Nanobody substitutions against a DUF2513 domain-containing protein from Aquitalea magnusonii

The surface covered by this nanobody (VHH) lay mainly on helices of a DUF2513 domain-containing protein from Aquitalea magnusonii. It combined a polar stretch in the latter half of the chain with a more hydrophobic one near the C-terminus. All structures and outcomes here came from computation, so each verdict reflects a predicted interface and no affinity was measured.

Target sequence: MKRDWDLIRAILVVAEESEGPLSTADVEGWPADAVNYHIELIVEAGLATGGCTTYLNNGGRTCRIESLTWQGHELLDGIRSKTAWNAIQRVAKEKGLALTFEVVKLAAAEVVKSLFR

Starting nanobody sequence: EVQLVESGGGLVQPGGSLRLSCAASGYTSGIDLMGWYRQAPGKGREFVAAIYRGGGTVYADSVKGRFTISRDNSKNTVYLQMNSLRAEDTAVYYCAAIFLTEEPYQYWGQGTQVTVSS

A model of the two together, with the target as the first chain:
């Protein structure tokens, strides 16, 4: 399954807005398997605390995010605005760069610098 | 409408420190970014530092490690702590507030002069 940065952004937004832990069902508009996969990626990248539990009786999986980390908040600051997110994607595309965690961070800083010009 | 009032500029020796303040008033709930740019005589505007509503920061390479931007949410005030000042930091410093709408726009203050000279 490939990384979907729109789904990563959506999960982080819902997690920040939630008053308690976020579960897979709280992220509407994507298949549960895709949401579970991306929650694991977000936790592995250090953007949030949480994890997934696999149930033995049917192989089902439940994932949750307890909270965003400091790094998760900082990333979300840069991509929360749809206008900023679109600008980040344009910067990456113009430079021929695939969206990675590092590319998104660098593009976000570039977008901010251009807004103050 | 948003009004921005800068303060804290002045004359300082090289290696010295200053702390700039920017108080925002008016419709502040929609501000996505606040920060600073500067303009030296005969030059274009230069980005200095910015802070998101959520607290994330961005710095120009030329000030990284010397300047720190911070904010006080309770007072809608942004600060720029400037340490290890150099002659090339001499400029008028402008506070800006940016709305990240479909076509981003900004408000800015009248500026505060920072002069670094021996």
């Amino acid at each position: 399954m490939k990384r979907d940065w729109d789904l990563i952004r959506a999960i982080l937004v819902v997690a920040e807005e939630s008053e308690g832990p976020l579960s897979t069902a709280d992220v509407e508009g994507w298949p549960a398997d895709a949401v579970n996969y991306h929650i694991e990626l977000i936790v592995e990248a250090g953007l949030a605390t949480g994890g997934c539990t696999t149930y033995l009786n049917n192989g089902g999986r439940t994932c949750r995010i307890e909270s965003l980390t400091w790094q998760g908040h900082e990333l979300l600051d840069g991509i929360r605005s749809k206008t900023a997110w679109n600008a980040i994607q344009r910067v990456a595309k113009e430079k021929g760069l695939a969206l990675t965690f590092e590319v998104v961070k660098l593009a976000a800083a570039e977008v901010v610098k251009s807004l103050f010009r | 409408e948003v009004q921005l009032v800068e303060s804290g500029g002045g004359l300082v020796q090289p290696g010295g420190s200053l702390r700039l303040s920017c108080a925002a008033s008016g419709y502040t709930s929609g501000i996505d970014l606040m920060g600073w740019y500067r303009q030296a005589p005969g030059k274009g505007r230069e980005f200095v530092a910015a802070i998101y509503r959520g607290g994330g920061t961005v710095y120009a390479d030329s000030v990284k490690g010397r300047f720190t931007i911070s904010r006080d949410n309770s007072k809608n005030t942004v600060y720029l702590q400037m340490n290890s000042l150099r002659a090339e930091d001499t400029a008028v410093y402008y506070c800006a507030a940016i709305f990240l709408t479909e076509e981003p726009y900004q408000y800015w203050g009248q500026g505060t002069q920072v002069t670094v000279s021996s």

Residues were numbered sequentially along each chain, with no antibody numbering scheme. In the starting model, the target's Phe116 lay against binder residues Phe47, Ala50, Ala96 and Ile98, and its Val112 against Leu33, Phe47, Tyr52 and Val58. The binder's CDR2 also reached target Asp77, while CDR3 met Ser81, Thr83 and Leu115. Each step made one or more binder substitutions in the current lead, the best design up to that point, and was compared with it.

Step 1. With p.Pro104Ile, predicted affinity stayed about level. Proline at this CDR3 position had rested against target Thr83 and Leu115, and isoleucine did the same. Either nonpolar side chain apparently suited the spot. The starting design remained the current lead.

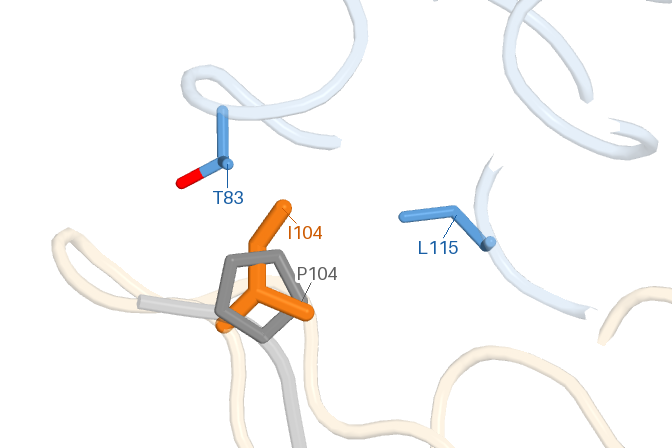
Close-up of p.Pro104Ile with target Thr83 and Leu115, showing the old side chain in gray, the new one in orange and target residues in blue. Here and below, any dashes link polar atoms that lie close in one sampled model; the text counts only contacts that most of the models share.

Step 2. p.Ala50Phe was computed to be strongly unfavorable. The small CDR2 alanine had sat against target Phe116, and with phenylalanine in its place the complex could not be modelled reliably. A second aromatic ring probably competed for space that the target's own ring needed. Ala50 was kept.

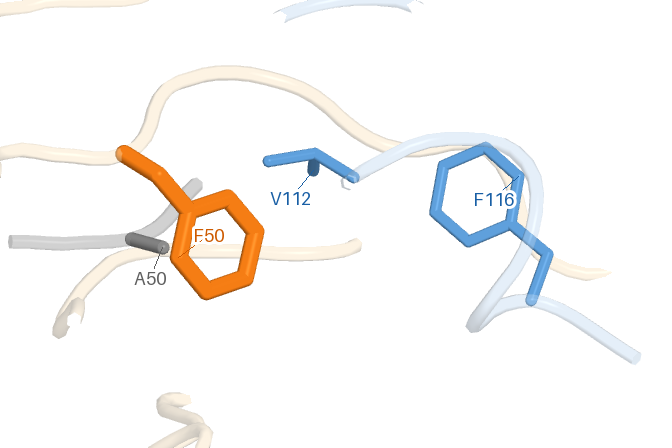
Close-up of p.Ala50Phe with target Val112 and Phe116.

Step 3. For p.Tyr52Ile/p.Ile98Val, predicted affinity fell sharply. Tyr52 in CDR2 had spanned target Asp77, Gly78 and Val112, and Ile98 in CDR3 had touched Leu115 and Phe116. The variant had no dependable placement on the target. Both replacements were smaller and may have left gaps, but their effects could not be separated, and neither was kept.

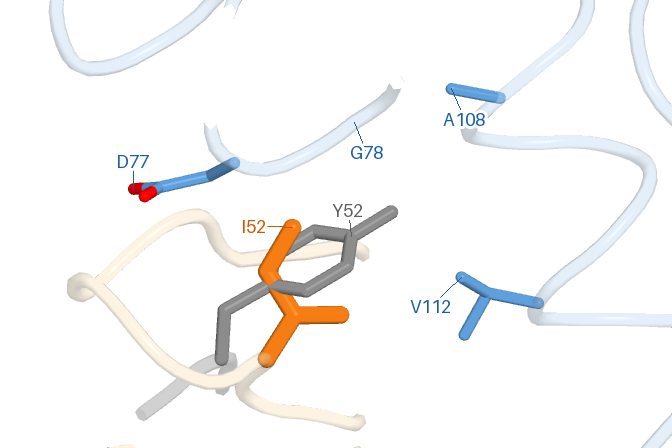
Close-up of p.Tyr52Ile with target Asp77, Gly78, Ala108 and Val112.

Step 4. The pair p.Val58Leu/p.Leu100Gln brought a steep fall in predicted affinity. Val58 in CDR2 had nestled against target Ala109, Val112 and Lys113. Leu100 in CDR3 had contacted Ser81 and Leu115, with its backbone hydrogen-bonded to Ser81. No trustworthy arrangement emerged for the variant, which was dropped. Extra length at 58 or a polar amide beside Leu115 could each have been responsible.

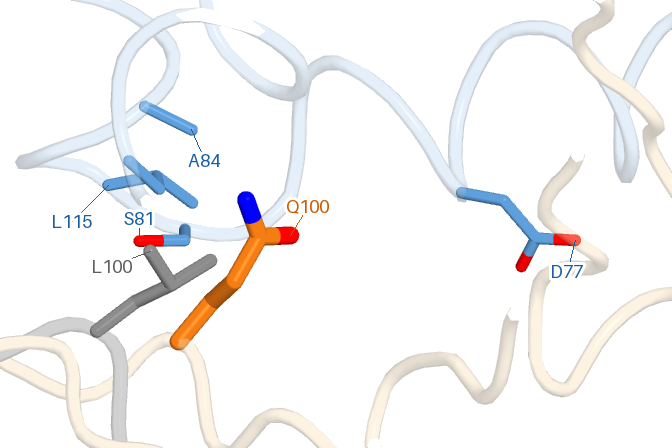
Close-up of p.Leu100Gln with target Asp77, Ser81, Ala84 and Leu115.

Step 5. With p.Gly54Gln/p.Glu103Arg, predicted affinity rose. Gly54 in CDR2 had only grazed target Asp77, whereas glutamine lay against Arg80 and hydrogen-bonded to it, as an amide oxygen readily does with arginine. Position 103 in CDR3 made no persistent target contact before or after. The new contact offered one explanation, though the charge reversal at 103 might also have contributed. This variant became the current lead.

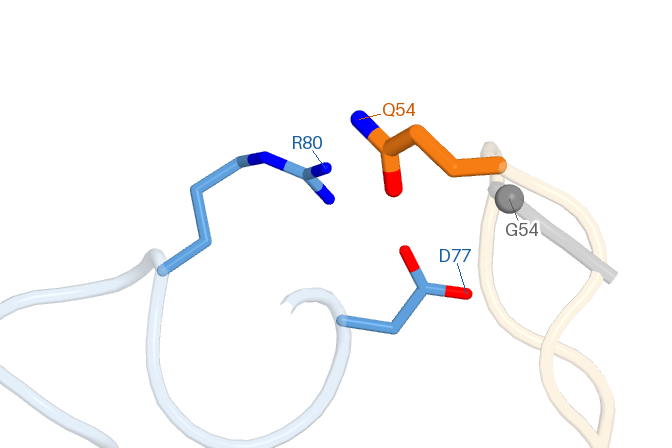
Close-up of p.Gly54Gln with target Asp77 and Arg80.

Step 6. p.Gly35Lys proved highly unfavorable in the computation. Gly35 in CDR1 had been just within reach of target Phe116, and the lysine variant's position on the target was uncertain. A long, charged side chain likely had neither room nor a suitable partner beside that ring. The glycine stayed.

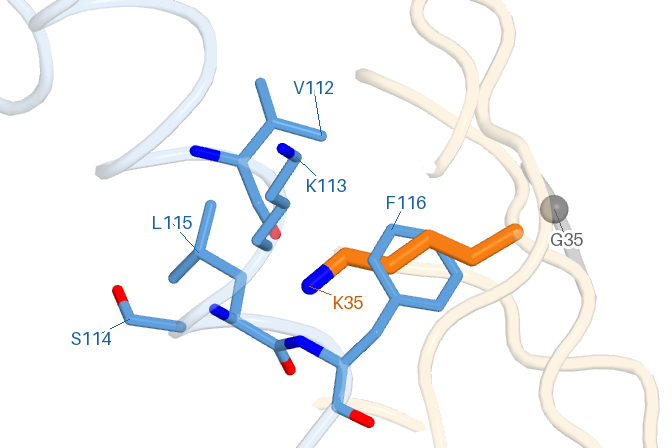
Close-up of p.Gly35Lys, laid onto the earlier design's pose, with target residues Val112 through Phe116.

Step 7. Predicted affinity after p.Val58Leu/p.Glu102Ile fell a long way. In the current lead, Val58 had touched target Ala109 and Val112, while Glu102 in CDR3 had merely brushed Thr83. The variant yielded no credible complex and was discarded. Leu58 was shared with step 4, which cast suspicion on it, but it had a companion substitution both times.

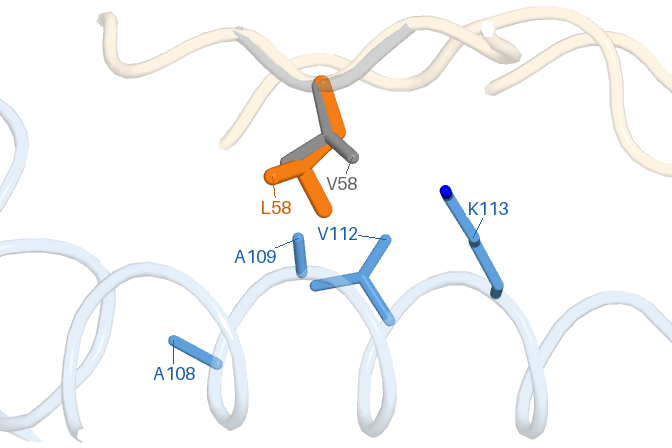
Close-up of p.Val58Leu, laid onto the earlier design's pose, with target Ala108, Ala109, Val112 and Lys113.

Step 8. On its own, p.Tyr52Leu was computed to be very unfavorable. Tyrosine had covered target Asp77, Gly78 and Val112, and with leucine the binding mode became unclear. Hydrophobicity alone was evidently not enough. A broad, flat ring can lie close over a glycine in a helix, which a branched aliphatic side chain probably could not match. Tyr52 was retained.

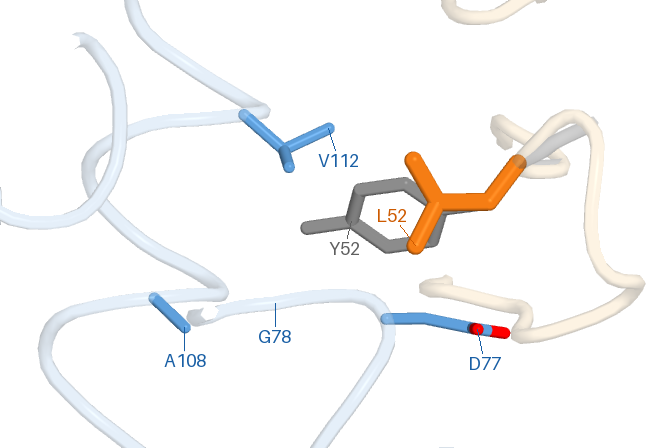
Close-up of p.Tyr52Leu, laid onto the earlier design's pose, with target Asp77, Gly78, Ala108 and Val112.

Step 9. p.Gly55Tyr/p.Thr57Ile made predicted affinity fall steeply. Both CDR2 positions had been marginal to the interface, with Gly55 skimming target Trp70 and Asp77 and Thr57 skimming Glu74. The variant could not be placed with confidence, and those faint contacts did not explain why. Crowding or a changed loop shape were possibilities. The current lead stood.

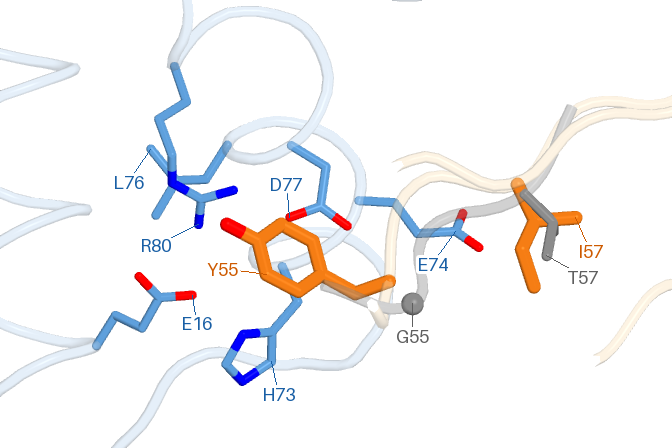
Close-up of p.Gly55Tyr/p.Thr57Ile, laid onto the earlier design's pose, with target residues including His73, Glu74, Asp77 and Arg80.

Step 10. The substitution p.Gln106Arg was computed to be favorable. Glutamine at this CDR3 position had made only glancing contact with target Leu115 and Arg117, but arginine hydrogen-bonded to the Leu115 backbone. Carbonyl groups at the end of a helix often lack partners, and arginine's long reach and donor groups plausibly suited such a site. Binder Leu33 also gained contact with target Phe116. Arg106 was carried forward in the new current lead.

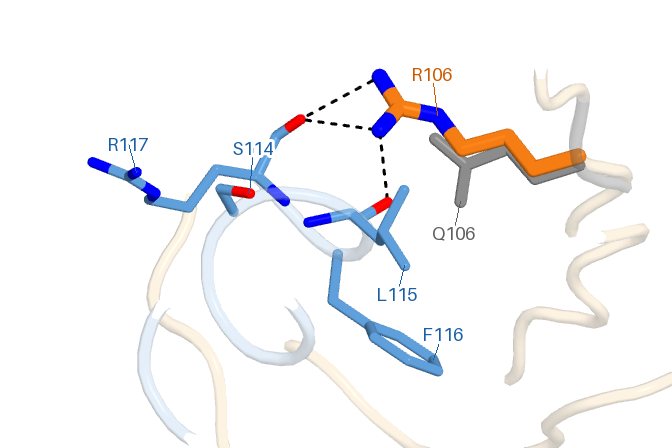
Close-up of p.Gln106Arg with target Ser114, Leu115, Phe116 and Arg117.

Step 11. With p.Leu33Gln/p.Pro104Ile, predicted affinity fell heavily. Leu33 in CDR1 had lain against target Val112 and Phe116, and Pro104 against Thr83 and Leu115. No convincing complex was found. Since Ile104 alone had been neutral in step 1, albeit in an earlier design, the likelier cause was a polar glutamine among hydrophobic neighbors. The pair was not adopted.

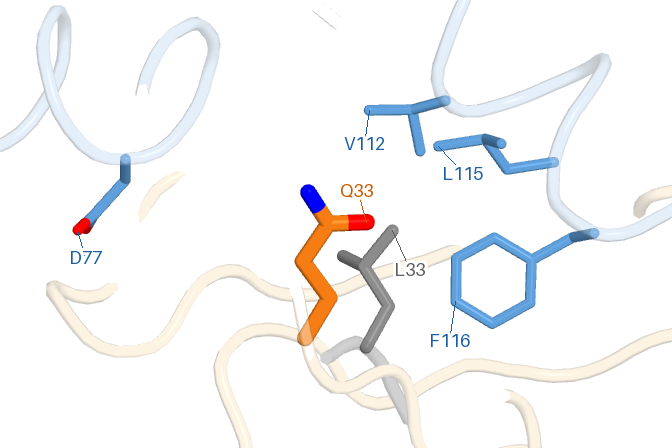
Close-up of p.Leu33Gln with target Asp77, Val112, Leu115 and Phe116.

Step 12. The combination p.Leu100His/p.Arg106Ile was computed to be markedly unfavorable. Leu100 had touched target Ser81 and Leu115, and Arg106 had bonded to the Leu115 backbone. The variant's orientation on the target was unresolved. Isoleucine's side chain cannot donate a hydrogen bond, and histidine is more polar than leucine, so either change might have hurt. Both were rejected.

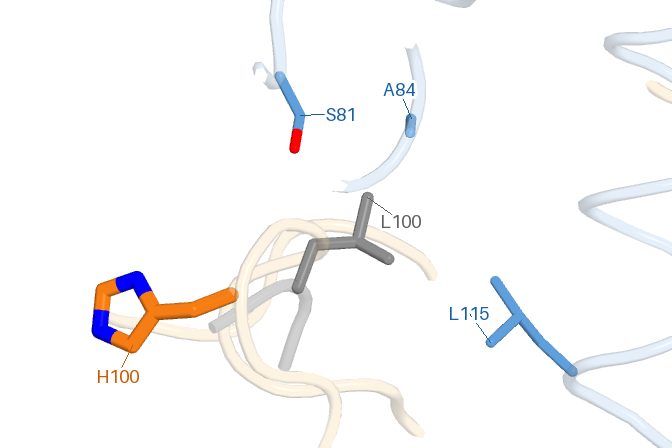
Close-up of p.Leu100His, laid onto the earlier design's pose, with target Ser81, Ala84 and Leu115.

Step 13. For p.Gly56Ser/p.Pro104Ile, predicted affinity rose. Gly56 in CDR2 had hydrogen-bonded to target Asp77 through its backbone. Serine preserved that bond, added a side-chain bond to Asp77, and lay against both Glu74 and Asp77. Ile104 kept proline's contacts with Thr83 and Leu115. Elsewhere, binder Gln54 lost its hydrogen bond to Arg80 and binder Leu100 lost touch with Leu115. Given step 1, the small hydroxyl donor beside a carboxylate was the likelier source of the gain, although Ser56 was never tested alone. Both substitutions entered the current lead.

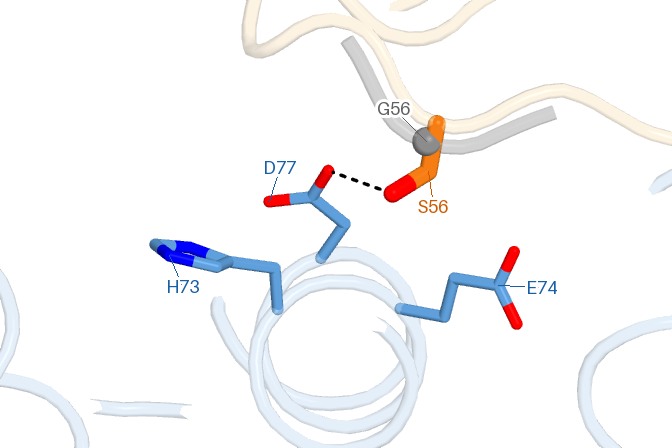
Close-up of p.Gly56Ser with target His73, Glu74 and Asp77.

Step 14. p.Gln54His/p.Ala96Val was computed to be unfavorable. Histidine still rested on target Arg80 as glutamine had, and valine at CDR3 position 96 still met Phe116 as alanine had. The unchanged partners left the decline unexplained, though valine's extra bulk beside Phe116 or histidine's stiffer shape might have mattered. Neither was kept.

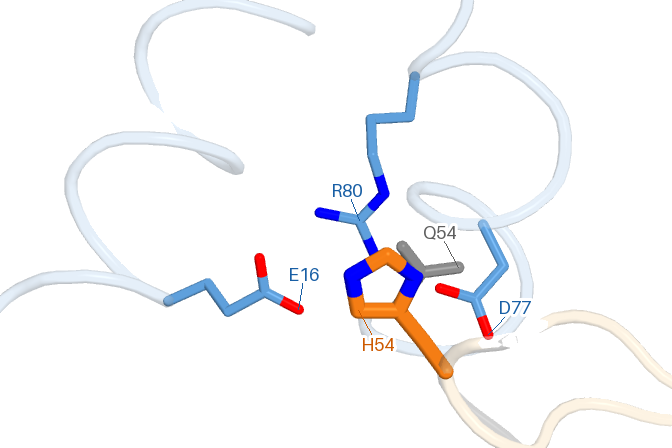
Close-up of p.Gln54His with target Glu16, Asp77 and Arg80.

Step 15. Predicted affinity with p.Ala50Leu fell drastically. Alanine's contact with target Phe116 gave way to a model too uncertain to interpret. Together with step 2, this suggested that position 50 lacked room for a large side chain, whether aromatic or aliphatic. The current lead was unchanged.

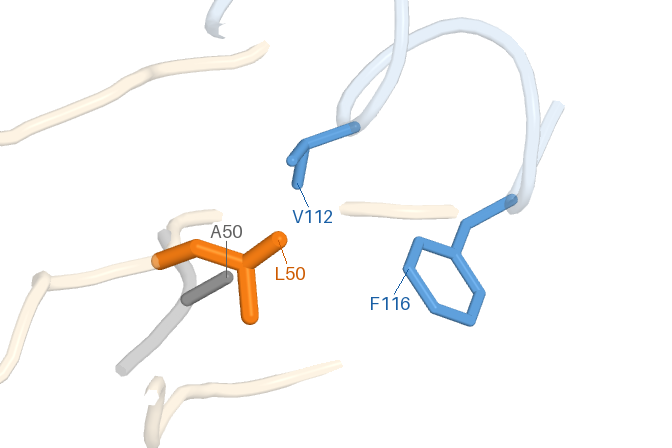
Close-up of p.Ala50Leu with target Val112 and Phe116.

Step 16. p.Gln54Asp was computed to be severely unfavorable. Gln54 had lain against target Arg80, so an acidic residue might have seemed a natural partner, yet no well-defined complex resulted. Aspartate is shorter than glutamine and may have placed its negative charge near target Asp77 without pairing with Arg80. That reading also fitted the milder outcomes of designs with glycine or histidine here. Gln54 stayed.

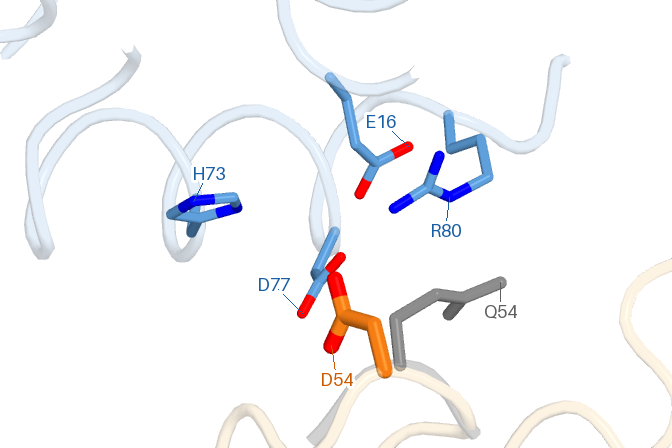
Close-up of p.Gln54Asp, laid onto the earlier design's pose, with target Glu16, His73, Asp77 and Arg80.

Step 17. After p.Tyr52Ala/p.Val58Trp, predicted affinity fell far below that of the current lead. Ala52 retained target Asp77 but lost tyrosine's contacts with Gly78 and Val112. Trp58 touched Ala109 and Val112 but, unlike valine, missed Lys113. Binder Phe47 also parted from Val112, and Arg106 no longer bonded to Leu115. A large ring at 58 apparently did not make up for the one removed at 52, and the pair was set aside.

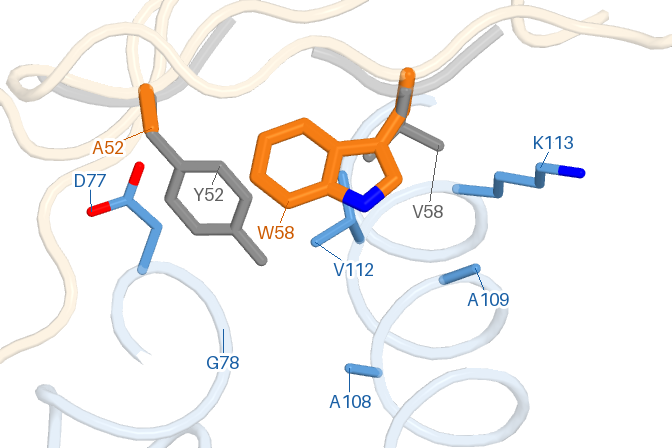
Close-up of p.Tyr52Ala/p.Val58Trp with target Asp77, Gly78, Ala108, Ala109, Val112 and Lys113.

Step 18. The computation rated p.Tyr52Thr/p.Val58Ile as strongly unfavorable. Thr52 gave up target Asp77, Gly78 and Val112 and only grazed Glu74, while Ile58 kept Val112 and Lys113 but lost Ala109. Binder Gln54 moved from Arg80 to Glu74, Ser56 traded close packing against Glu74 for a hydrogen bond to it, and the Thr101 backbone bonded to Ser81. Binder Phe47 lost Val112. The binder seemed to have shifted, with the new polar contacts failing to offset the lost packing. The variant was not kept.

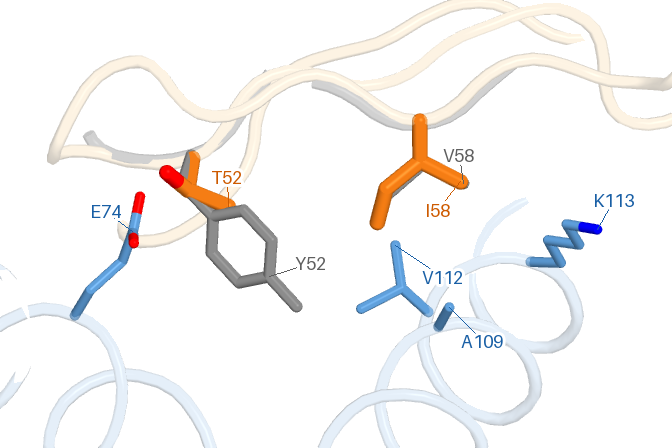
Close-up of p.Tyr52Thr/p.Val58Ile, with the old binder laid onto the new pose, showing target Glu74, Ala109, Val112 and Lys113.

The best design overall came from step 13 and carried p.Gly54Gln/p.Gly56Ser/p.Glu103Arg/p.Pro104Ile/p.Gln106Arg. Its predicted affinity was far above that of the starting design, and its interface was modelled with confidence.

Final nanobody sequence: EVQLVESGGGLVQPGGSLRLSCAASGYTSGIDLMGWYRQAPGKGREFVAAIYRQGSTVYADSVKGRFTISRDNSKNTVYLQMNSLRAEDTAVYYCAAIFLTERIYRYWGQGTQVTVSS

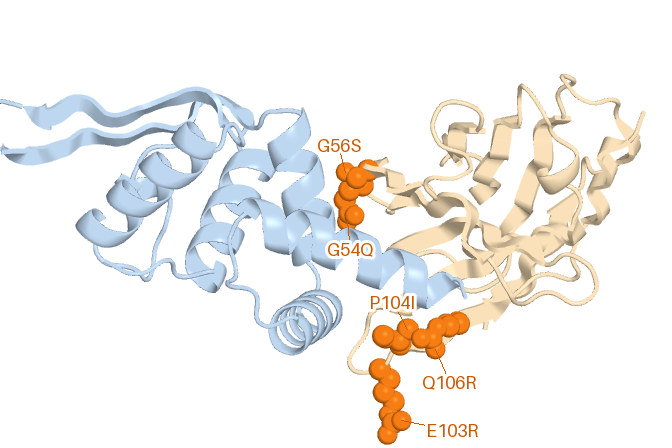
The whole final complex, with the target in pale blue, the binder in pale orange and side chains that differ from the start as orange spheres.

Taken together, the predictions favored preserving the hydrophobic fit around target Val112, Leu115 and Phe116. The binder supplied it through Leu33, Phe47, Val58 and Ile98, with small residues at 35, 50 and 96 apparently leaving room for Phe116. Tyrosine at binder position 52 bridged from Val112 to Asp77 and Gly78. Evidence from single substitutions supported Gly35, Ala50 and Tyr52, whereas positions 33, 58, 96, 98 and 100 were changed only in pairs and Phe47 was never varied.

Around that core, the predictions favored polar side chains within reach of a partner: arginine at binder position 106 for the target's Leu115 backbone and, less directly established, serine at 56 for Asp77 and neutral glutamine at 54 beside Arg80. Position 104 accepted proline or isoleucine against Thr83 and Leu115. The changes most clearly disfavored were a large side chain at 50, lysine at 35, aspartate at 54 and loss of the ring at 52. Variants with a larger residue at 58, or a polar one at 33 or 100, were also predicted to bind much more weakly.